# Substitutions in a nanobody modelled against a bacterial carrier domain-containing protein

The target was a bacterial carrier domain-containing protein, of which the sequence used may represent a single domain.

Target sequence: MKKKELLIKLTTIFRDIMDDEDITLTDSTCADDIDEWDSLTNIQLIVAIEKEFGIKIKSGQIQSWNNVGEMVEDLLKELKDRN

Starting binder, a nanobody (VHH) of 126 residues: EVQLVESGGGVVQPGGSLRLSCAASGFTLRNYLVYWYRQAAGIERELIASIFGFGIIKYVDSVKGRFTISRDNSENTMYLQMNSLRAEDTGLYYCAKGELEPRLSPRGYEVPVDVWGQGTLVTVSS

In silico complex, binder last:
Amino acid sequence: MKKKELLIKLTTIFRDIMDDEDITLTDSTCADDIDEWDSLTNIQLIVAIEKEFGIKIKSGQIQSWNNVGEMVEDLLKELKDRN
Amino acid sequence: EVQLVESGGGVVQPGGSLRLSCAASGFTLRNYLVYWYRQAAGIERELIASIFGFGIIKYVDSVKGRFTISRDNSENTMYLQMNSLRAEDTGLYYCAKGELEPRLSPRGYEVPVDVWGQGTLVTVSS
């Protein structure tokens, strides 16, 4: 899966969970950039991502991410050979 | 061995400031859910501040605007800057490490604490 394709899917998930159709994602996007992004919506976001891609994300990995770019890098690696 | 050691507590006048430190050993602070709690005499421990991934920070309403949680990953240490202290802030302050099961990650309620520090006493007195 290519980065551009992943970002499109992630943007759809973010917009649905945050109820905000104007959200755009960049590598530097973090919680300060999205008012609705808090601890509750973060859990909902991770669950939705796990469901969309059929993966499990460890809490330690989630805690290590500073921004969307770091998450995207790890997701691309996880999805690289799944076809 | 996983340990959390709090420091920086003391006696301060109302309106004063203190900075608490929580030094972590045996694990990498950045990779886990970590919290500040406090406990006044005769009351259950209260979650007061949390750091999550993506820069998410949460405070209980009673400290919002007065307390600032932060972390220094190079020193494996979490901090709580406490400003404008009040008598009701008196208590034992604990840092805590959570051990979330990914499939059990709660929808924002308190998570099970795996490791507690020993606590550091903060006394705000006139």

The site on the target comprised helical residues, including Ala31, Ser39, Asn42, Ile43, Ile46, Ser59, Gly60, Gln63, Ser64 and Met71, and loop residues such as Trp37, Asp38, Lys58, Trp65 and Asn67. The starting binder met it through Arg30 and Leu33 in CDR1, Gly53, Phe54 and Ile56 in CDR2, and Leu100 in CDR3. Numbering ran sequentially along each chain, following no antibody scheme.

All structures and changes in binding were computed, not measured. Each variant carried substitutions in the binder and was compared with the parent sequence, the best design up to that point.

(1) F52A removed a CDR2 ring that only grazed target Ser39 and Gln63. The binder carrying it matched the parent sequence in predicted binding and was not retained. Ala52 kept a faint contact with Gln63, suggesting that the ring contributed little in this pose.

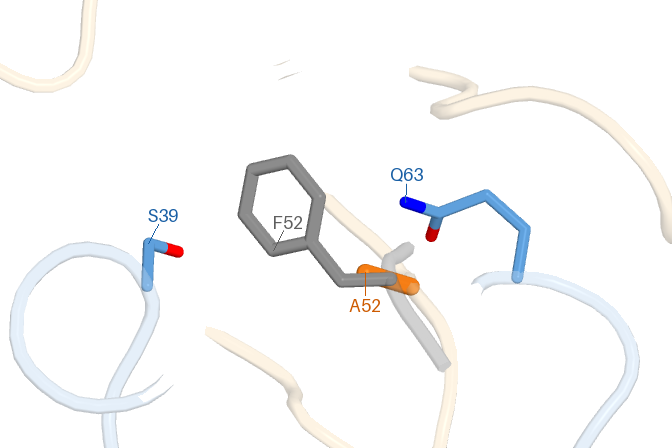
F52A beside target Ser39 and Gln63, with the old side chain in gray, the new one in orange and target residues in blue. Here and below, any dashes link polar atoms that lie close in one sampled model; the text goes by what most predictions agree on, which may be fewer bonds.

(2) N31I+L33N+F52E+R107L altered all three CDRs. Leu33 had rested against target Gln63, Asn31 and Phe52 had made marginal contacts, and Arg107 none that persisted. With these substitutions, the binder was expected to bind less avidly. No reliable pose emerged. Since alanine had been tolerated at position 52, the new charge there or the loss of Leu33 packing seemed a likelier cause than removal of the ring.

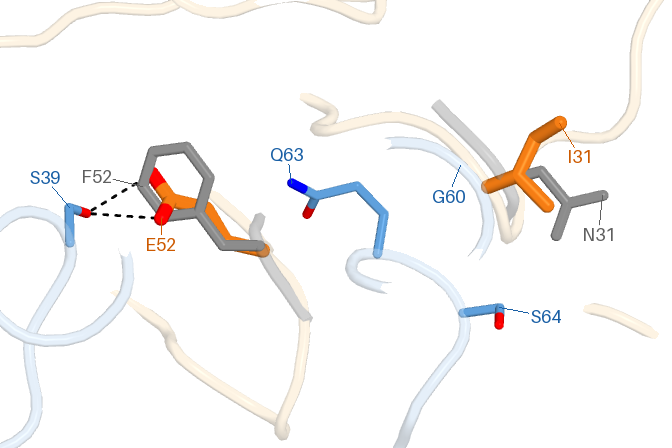
N31I and F52E with target Ser39, Gly60, Gln63 and Ser64.

(3) I56F+L100F+S105F+R107H introduced aromatic rings into CDR2 and CDR3. Ile56 had nestled among target Ala31, Trp37, Asp38, Ser39 and Asn42, the Leu100 backbone had hydrogen-bonded to target Ser59, and Ser105 had brushed target Ile43. The variant was predicted to lose affinity. It could not be placed with confidence, so crowding at position 56 remained only a possible explanation.

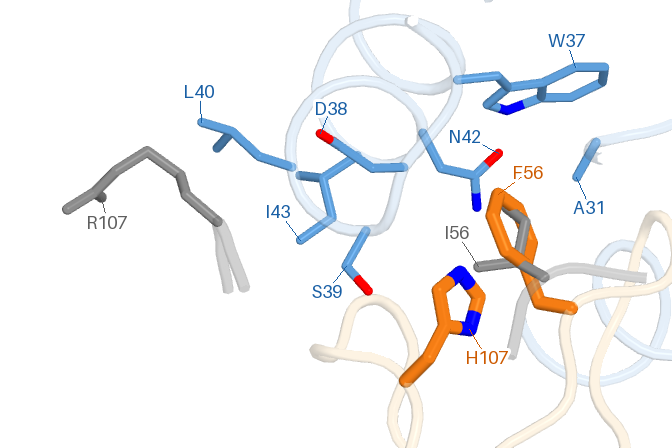
I56F and R107H with target Ala31, Trp37, Asp38, Ser39, Leu40, Asn42 and Ile43.

(4) R30S+F52A+R107Y changed two peripheral residues along with Arg30, which had packed against and hydrogen-bonded to target Ser64 and formed a salt bridge with target Glu70. Computed affinity was maintained, and the parent sequence stayed. Ser30 bonded to Ser64 backbone to backbone, an interaction needing no long side chain, and the salt bridge appeared dispensable.

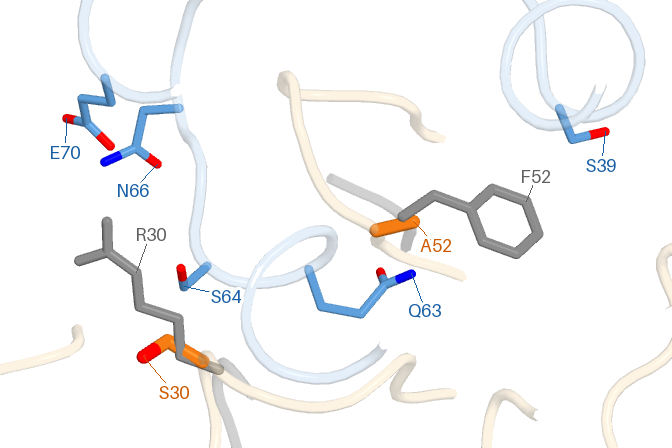
R30S and F52A with target Ser39, Gln63, Ser64, Asn66 and Glu70.

(5) In F54R+I56W+R103T, Phe54 had lain against target Trp37, Asn42, Trp65, Asn67 and Met71, with main-chain hydrogen bonds to Ala31 and Trp65. Ile56 had packed alongside, while Arg103 had skimmed target Lys56. When the variant was modelled, the complex was strongly destabilized. No dependable pose was obtained, but a charge in this largely hydrophobic patch, beside a bulky tryptophan, was plausibly hard to accommodate.

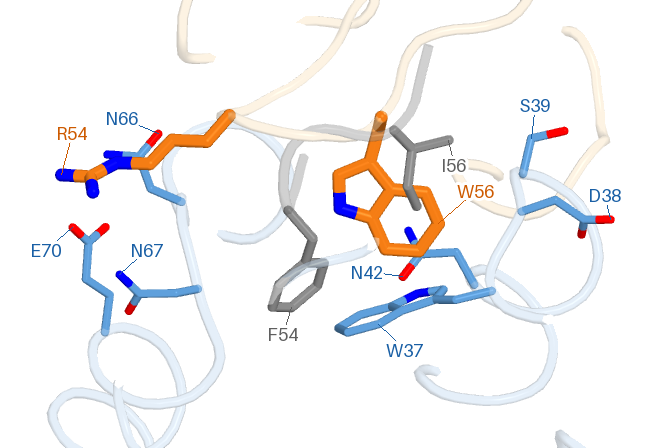
F54R and I56W laid onto the earlier design's pose, with target Trp37, Asp38, Ser39, Asn42, Asn66, Asn67 and Glu70.

(6) N31S+E101D+G108P+E110D concerned the margins of the interface. Asn31 had lightly touched target Gly60, Gln63 and Ser64, and Gly108 target Leu40 and Ile43, while neither glutamate had a steady partner. Predicted binding stayed where it was, and the variant was set aside. The new residues made faint contacts at most. Binder Arg103 gained a hydrogen bond to the backbone of target Ile57, while binder Arg30 lost its hydrogen bond and salt bridge.

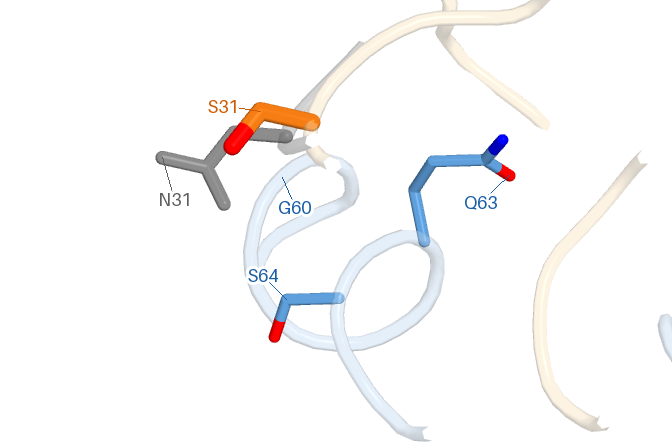
N31S with target Gly60, Gln63 and Ser64.

(7) L100D placed an acidic residue in CDR3, where the leucine backbone had hydrogen-bonded to target Ser59. This binder outperformed the parent sequence in predicted binding and replaced it. Asp100 made no lasting contact with the target, so the contacts did not explain the gain. Aspartate may simply have suited an exposed loop position better.

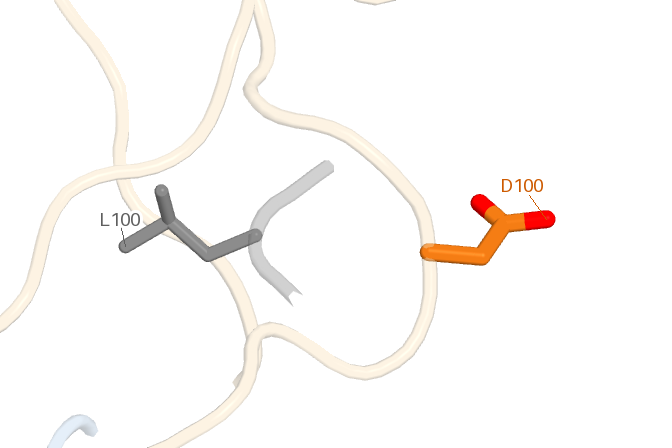
L100D, with the old binder laid onto the new pose and no target residue close enough to be drawn.

(8) R30S+N31S+K58E shortened two CDR1 side chains and reversed a CDR2 charge. Arg30 had packed against and bonded to target Ser64, Asn31 had grazed target Gly60 and Gln63, and the binder's Lys58 had lacked a stable contact. The variant was expected to bind more avidly and became the parent sequence. Ser30 kept the main-chain bond, while Glu58 packed against target Ser39 and hydrogen-bonded to its backbone and side chain. These bonds may have outweighed repulsion from nearby target Asp38, although K58E was never tested alone.

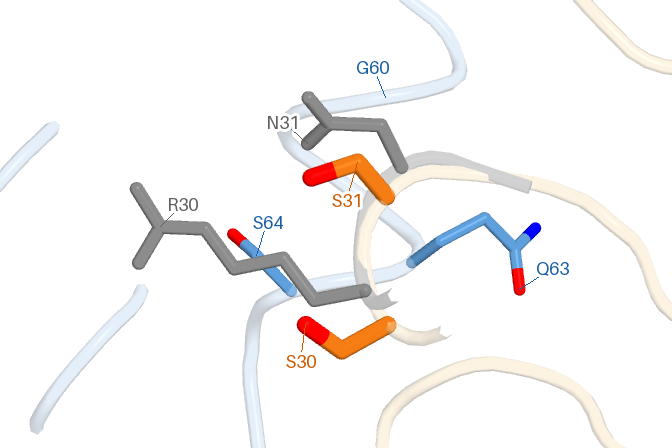
R30S and N31S with target Gly60, Gln63 and Ser64.

(9) L33F+R103P+L104G replaced two leucines and the unengaged Arg103. Leu33 had leaned on target Gln63, and Leu104 on target Ile43. The variant was predicted to lose affinity. Phe33 reached target Ser59 as well as Gln63, but Gly104 made no steady contact, and binder Ser30 lost its bond to target Ser64. Giving up hydrophobic packing against Ile43 was one reasonable explanation.

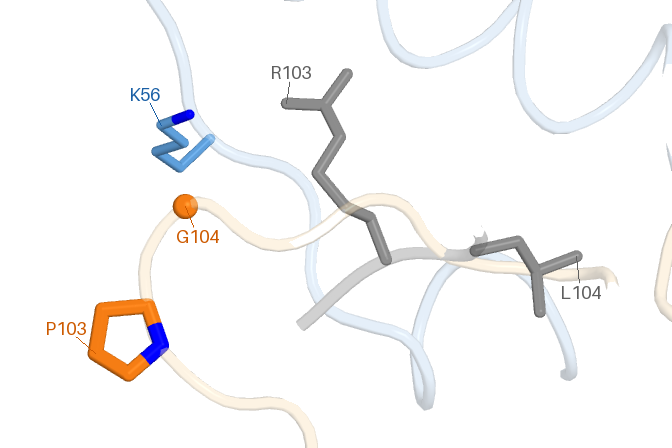
R103P and L104G with target Lys56, the old binder laid onto the new pose.

(10) R103P+R107Y+G108P+E110G changed four CDR3 residues, none in steady contact with the target. Computed affinity increased, and all four substitutions were carried forward. The Tyr107 backbone hydrogen-bonded to target Ser39, binder Glu101 bonded to the backbones of target Ser59 and Gly60, and binder Pro106 met target Leu40, although binder Tyr109 left target Ile43. As most new contacts arose at unchanged positions, the substitutions probably reshaped the loop, perhaps helped by the rigidity of proline.

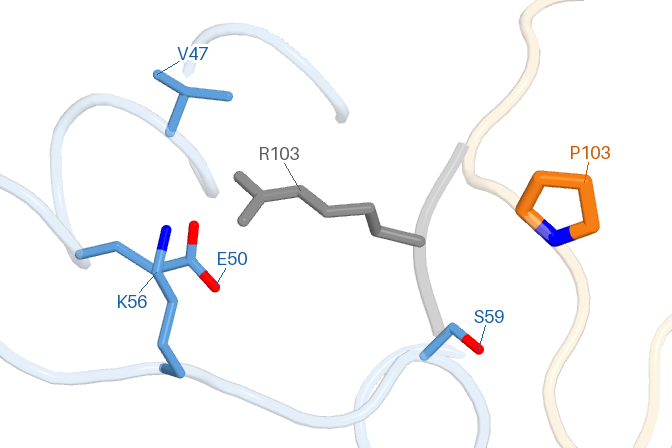
R103P with target Val47, Glu50, Lys56 and Ser59.

(11) S30G+L33V+I56M+P102L spanned all three CDRs. Ser30 had brushed target Gln63 and Ser64, Leu33 had packed against Gln63, Ile56 had adjoined target Trp37, and the Pro102 backbone had bonded to target Ser59. The modelled complex was greatly destabilized. Met56 preserved its predecessor's contacts and Leu102 reached target Ile46 and Ile62, but Val33 scarcely met Gln63, and binder Glu101 lost its bonds to the target backbone. New CDR3 bonds to Ser59 apparently did not compensate.

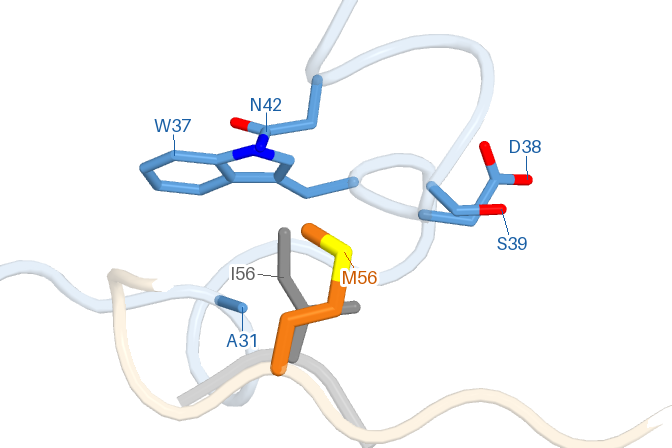
I56M with target Ala31, Trp37, Asp38, Ser39 and Asn42.

(12) F54M exchanged the ring lying against target Trp37, Asn42, Trp65, Asn67 and Met71 for a flexible hydrophobic chain. Predicted binding was essentially unchanged, and the parent sequence kept phenylalanine. Met54 retained the main-chain bonds and all the packing except that with Asn42, suggesting that hydrophobic bulk mattered more here than aromaticity.

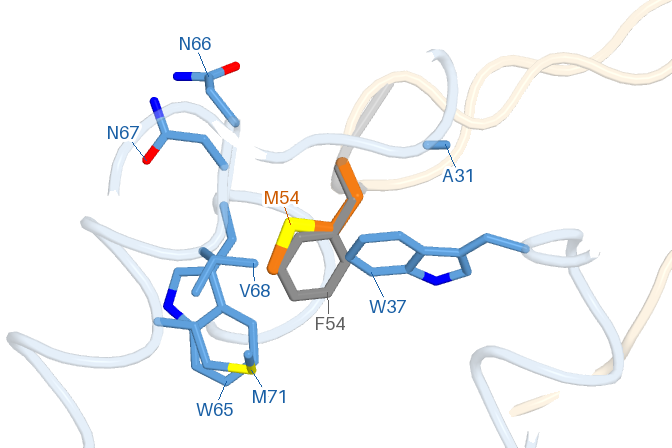
F54M with target Ala31, Trp37, Trp65, Asn66, Asn67, Val68 and Met71.

(13) S31Y+G53N+I56R+P106L enlarged four residues. Ser31 had been marginal, the Gly53 backbone had bonded to target Gln63, Ile56 had packed between target Ala31, Trp37, Asp38 and Asn42, and Pro106 had covered target Ser39, Leu40 and Ile43. This binder fell far short of the parent sequence in predicted binding. Tyr31 and Asn53 added contacts, and Arg56 bonded to the Trp37 backbone, but it no longer reached Asn42, and Leu106 disengaged. The new polar contacts were probably a poor exchange for close nonpolar packing.

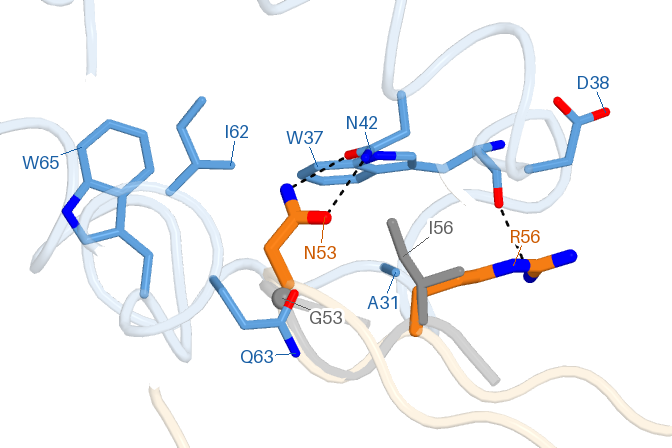
I56R and G53N with target Ala31, Trp37, Asp38, Asn42, Ile62, Gln63 and Trp65.

(14) G53S+I56S+E101T put small hydroxyl-bearing residues at three contact positions. Gly53 had bonded to target Gln63, Ile56 had packed beside target Trp37, and Glu101 had bonded to target Ser59 and Gly60. The variant was expected to bind much less avidly. Without a trustworthy pose, it could only be surmised that the shorter side chains gave up packing at position 56 and hydrogen bonding at position 101.

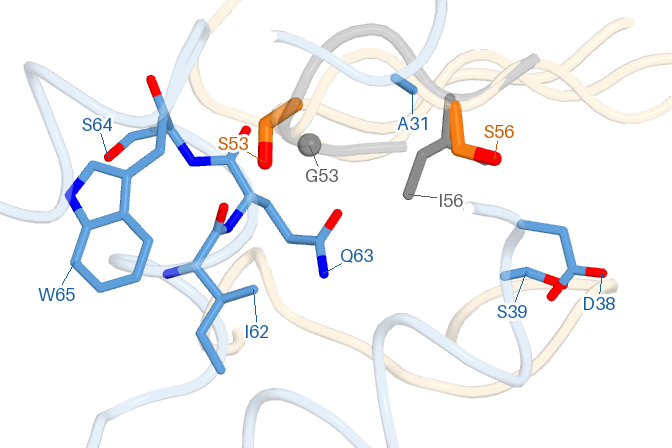
I56S and G53S laid onto the earlier design's pose, with target Ala31, Asp38, Ser39 and Ile62 to Trp65.

(15) S105G removed a CDR3 side chain that had only skimmed target Ile43. The variant was predicted to gain affinity and became the parent sequence. Gly105 touched Ile43 just as lightly, and binder Pro106 lost its packing against target Leu40, so the contacts offered no explanation. Glycine may have eased backbone strain ahead of the proline.

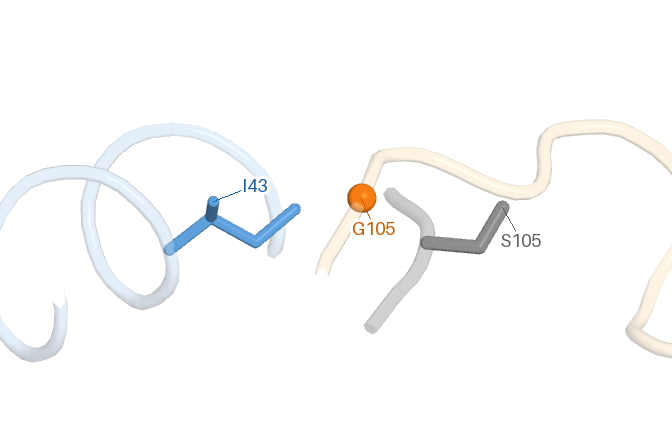
S105G with target Ile43.

(16) V34M lengthened a CDR1 residue that had no persistent target contact. Relative to the parent sequence, computed affinity decreased sharply. Met34 had no such contact either, yet binder Ser30 lost its bond to target Ser64, and binder Glu101 its hold on target Lys58 and the Ser59 backbone, while other hydrogen bonds formed. This position usually faces the nanobody core, so the larger residue may have displaced the loops from within.

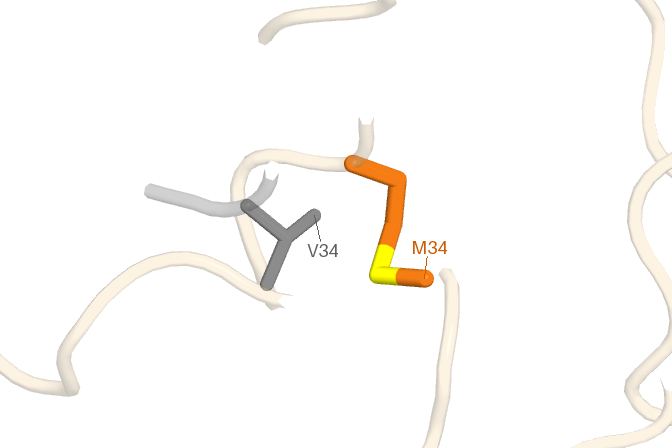
V34M, with no target residue close enough to be drawn.

(17) S31T+E58M+E101N+P102E replaced two lightly touching residues and two glutamates. Glu58 had hydrogen-bonded to target Ser39, and Glu101 had packed against target Lys58 and Ser59 while bonding to the Ser59 and Gly60 backbones. Predicted binding became far worse. Met58 and Asn101, like Thr31, made only glancing contacts. The loss of both glutamates' interactions probably outweighed the new backbone bonds from Glu102 and its neighbours to target Ser59 and Gly60.

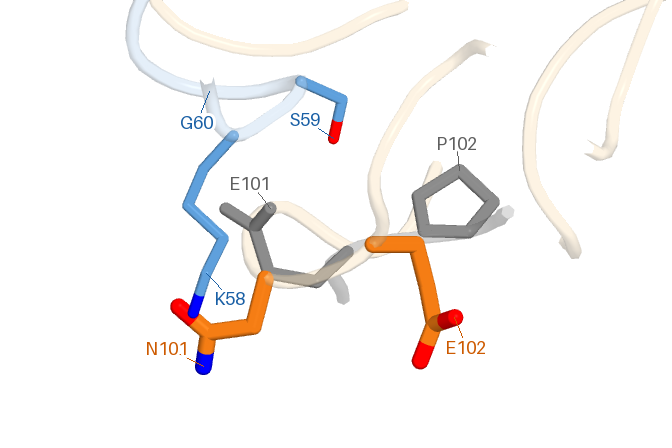
E101N and P102E with target Lys58, Ser59 and Gly60.

The best design overall was variant 15, which had accumulated R30S+N31S+K58E+L100D+R103P+S105G+R107Y+G108P+E110G. It was predicted to bind far better than the starting nanobody, and its interface was modelled with confidence.

Final sequence: EVQLVESGGGVVQPGGSLRLSCAASGFTLSSYLVYWYRQAAGIERELIASIFGFGIIEYVDSVKGRFTISRDNSENTMYLQMNSLRAEDTGLYYCAKGEDEPPLGPYPYGVPVDVWGQGTLVTVSS

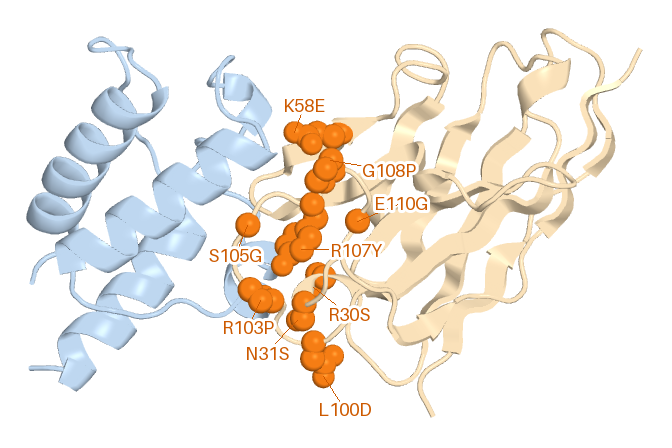
The whole final complex, with the target in pale blue, the binder in pale orange and side chains differing from the start as orange spheres.

Taken together, the predictions favored a hydrophobic CDR2 anchor, with phenylalanine or methionine at position 54 against target Trp37, Trp65 and Met71, and isoleucine at 56 against target Ala31, Trp37 and Asn42. Beside it, Gly53 and Leu33 held target Gln63, while serine sufficed at position 30 for a main-chain bond to target Ser64. The favored polar contacts came from glutamates, Glu58 bonding to target Ser39 and Glu101 to the backbones of target Ser59 and Gly60. In CDR3, the preferred loop presented nonpolar Leu104 and Pro106 to target Ile43, and benefited, apparently indirectly, from Asp100 and Gly105.

The predictions disfavored methionine at binder position 34 and every variant that replaced Leu33, Gly53 or Ile56. They also went against variants that put arginine at 54, removed Leu104 or exchanged the glutamates once these had engaged the target. Apart from V34M, these substitutions always came in combination, so their individual costs remained inferences.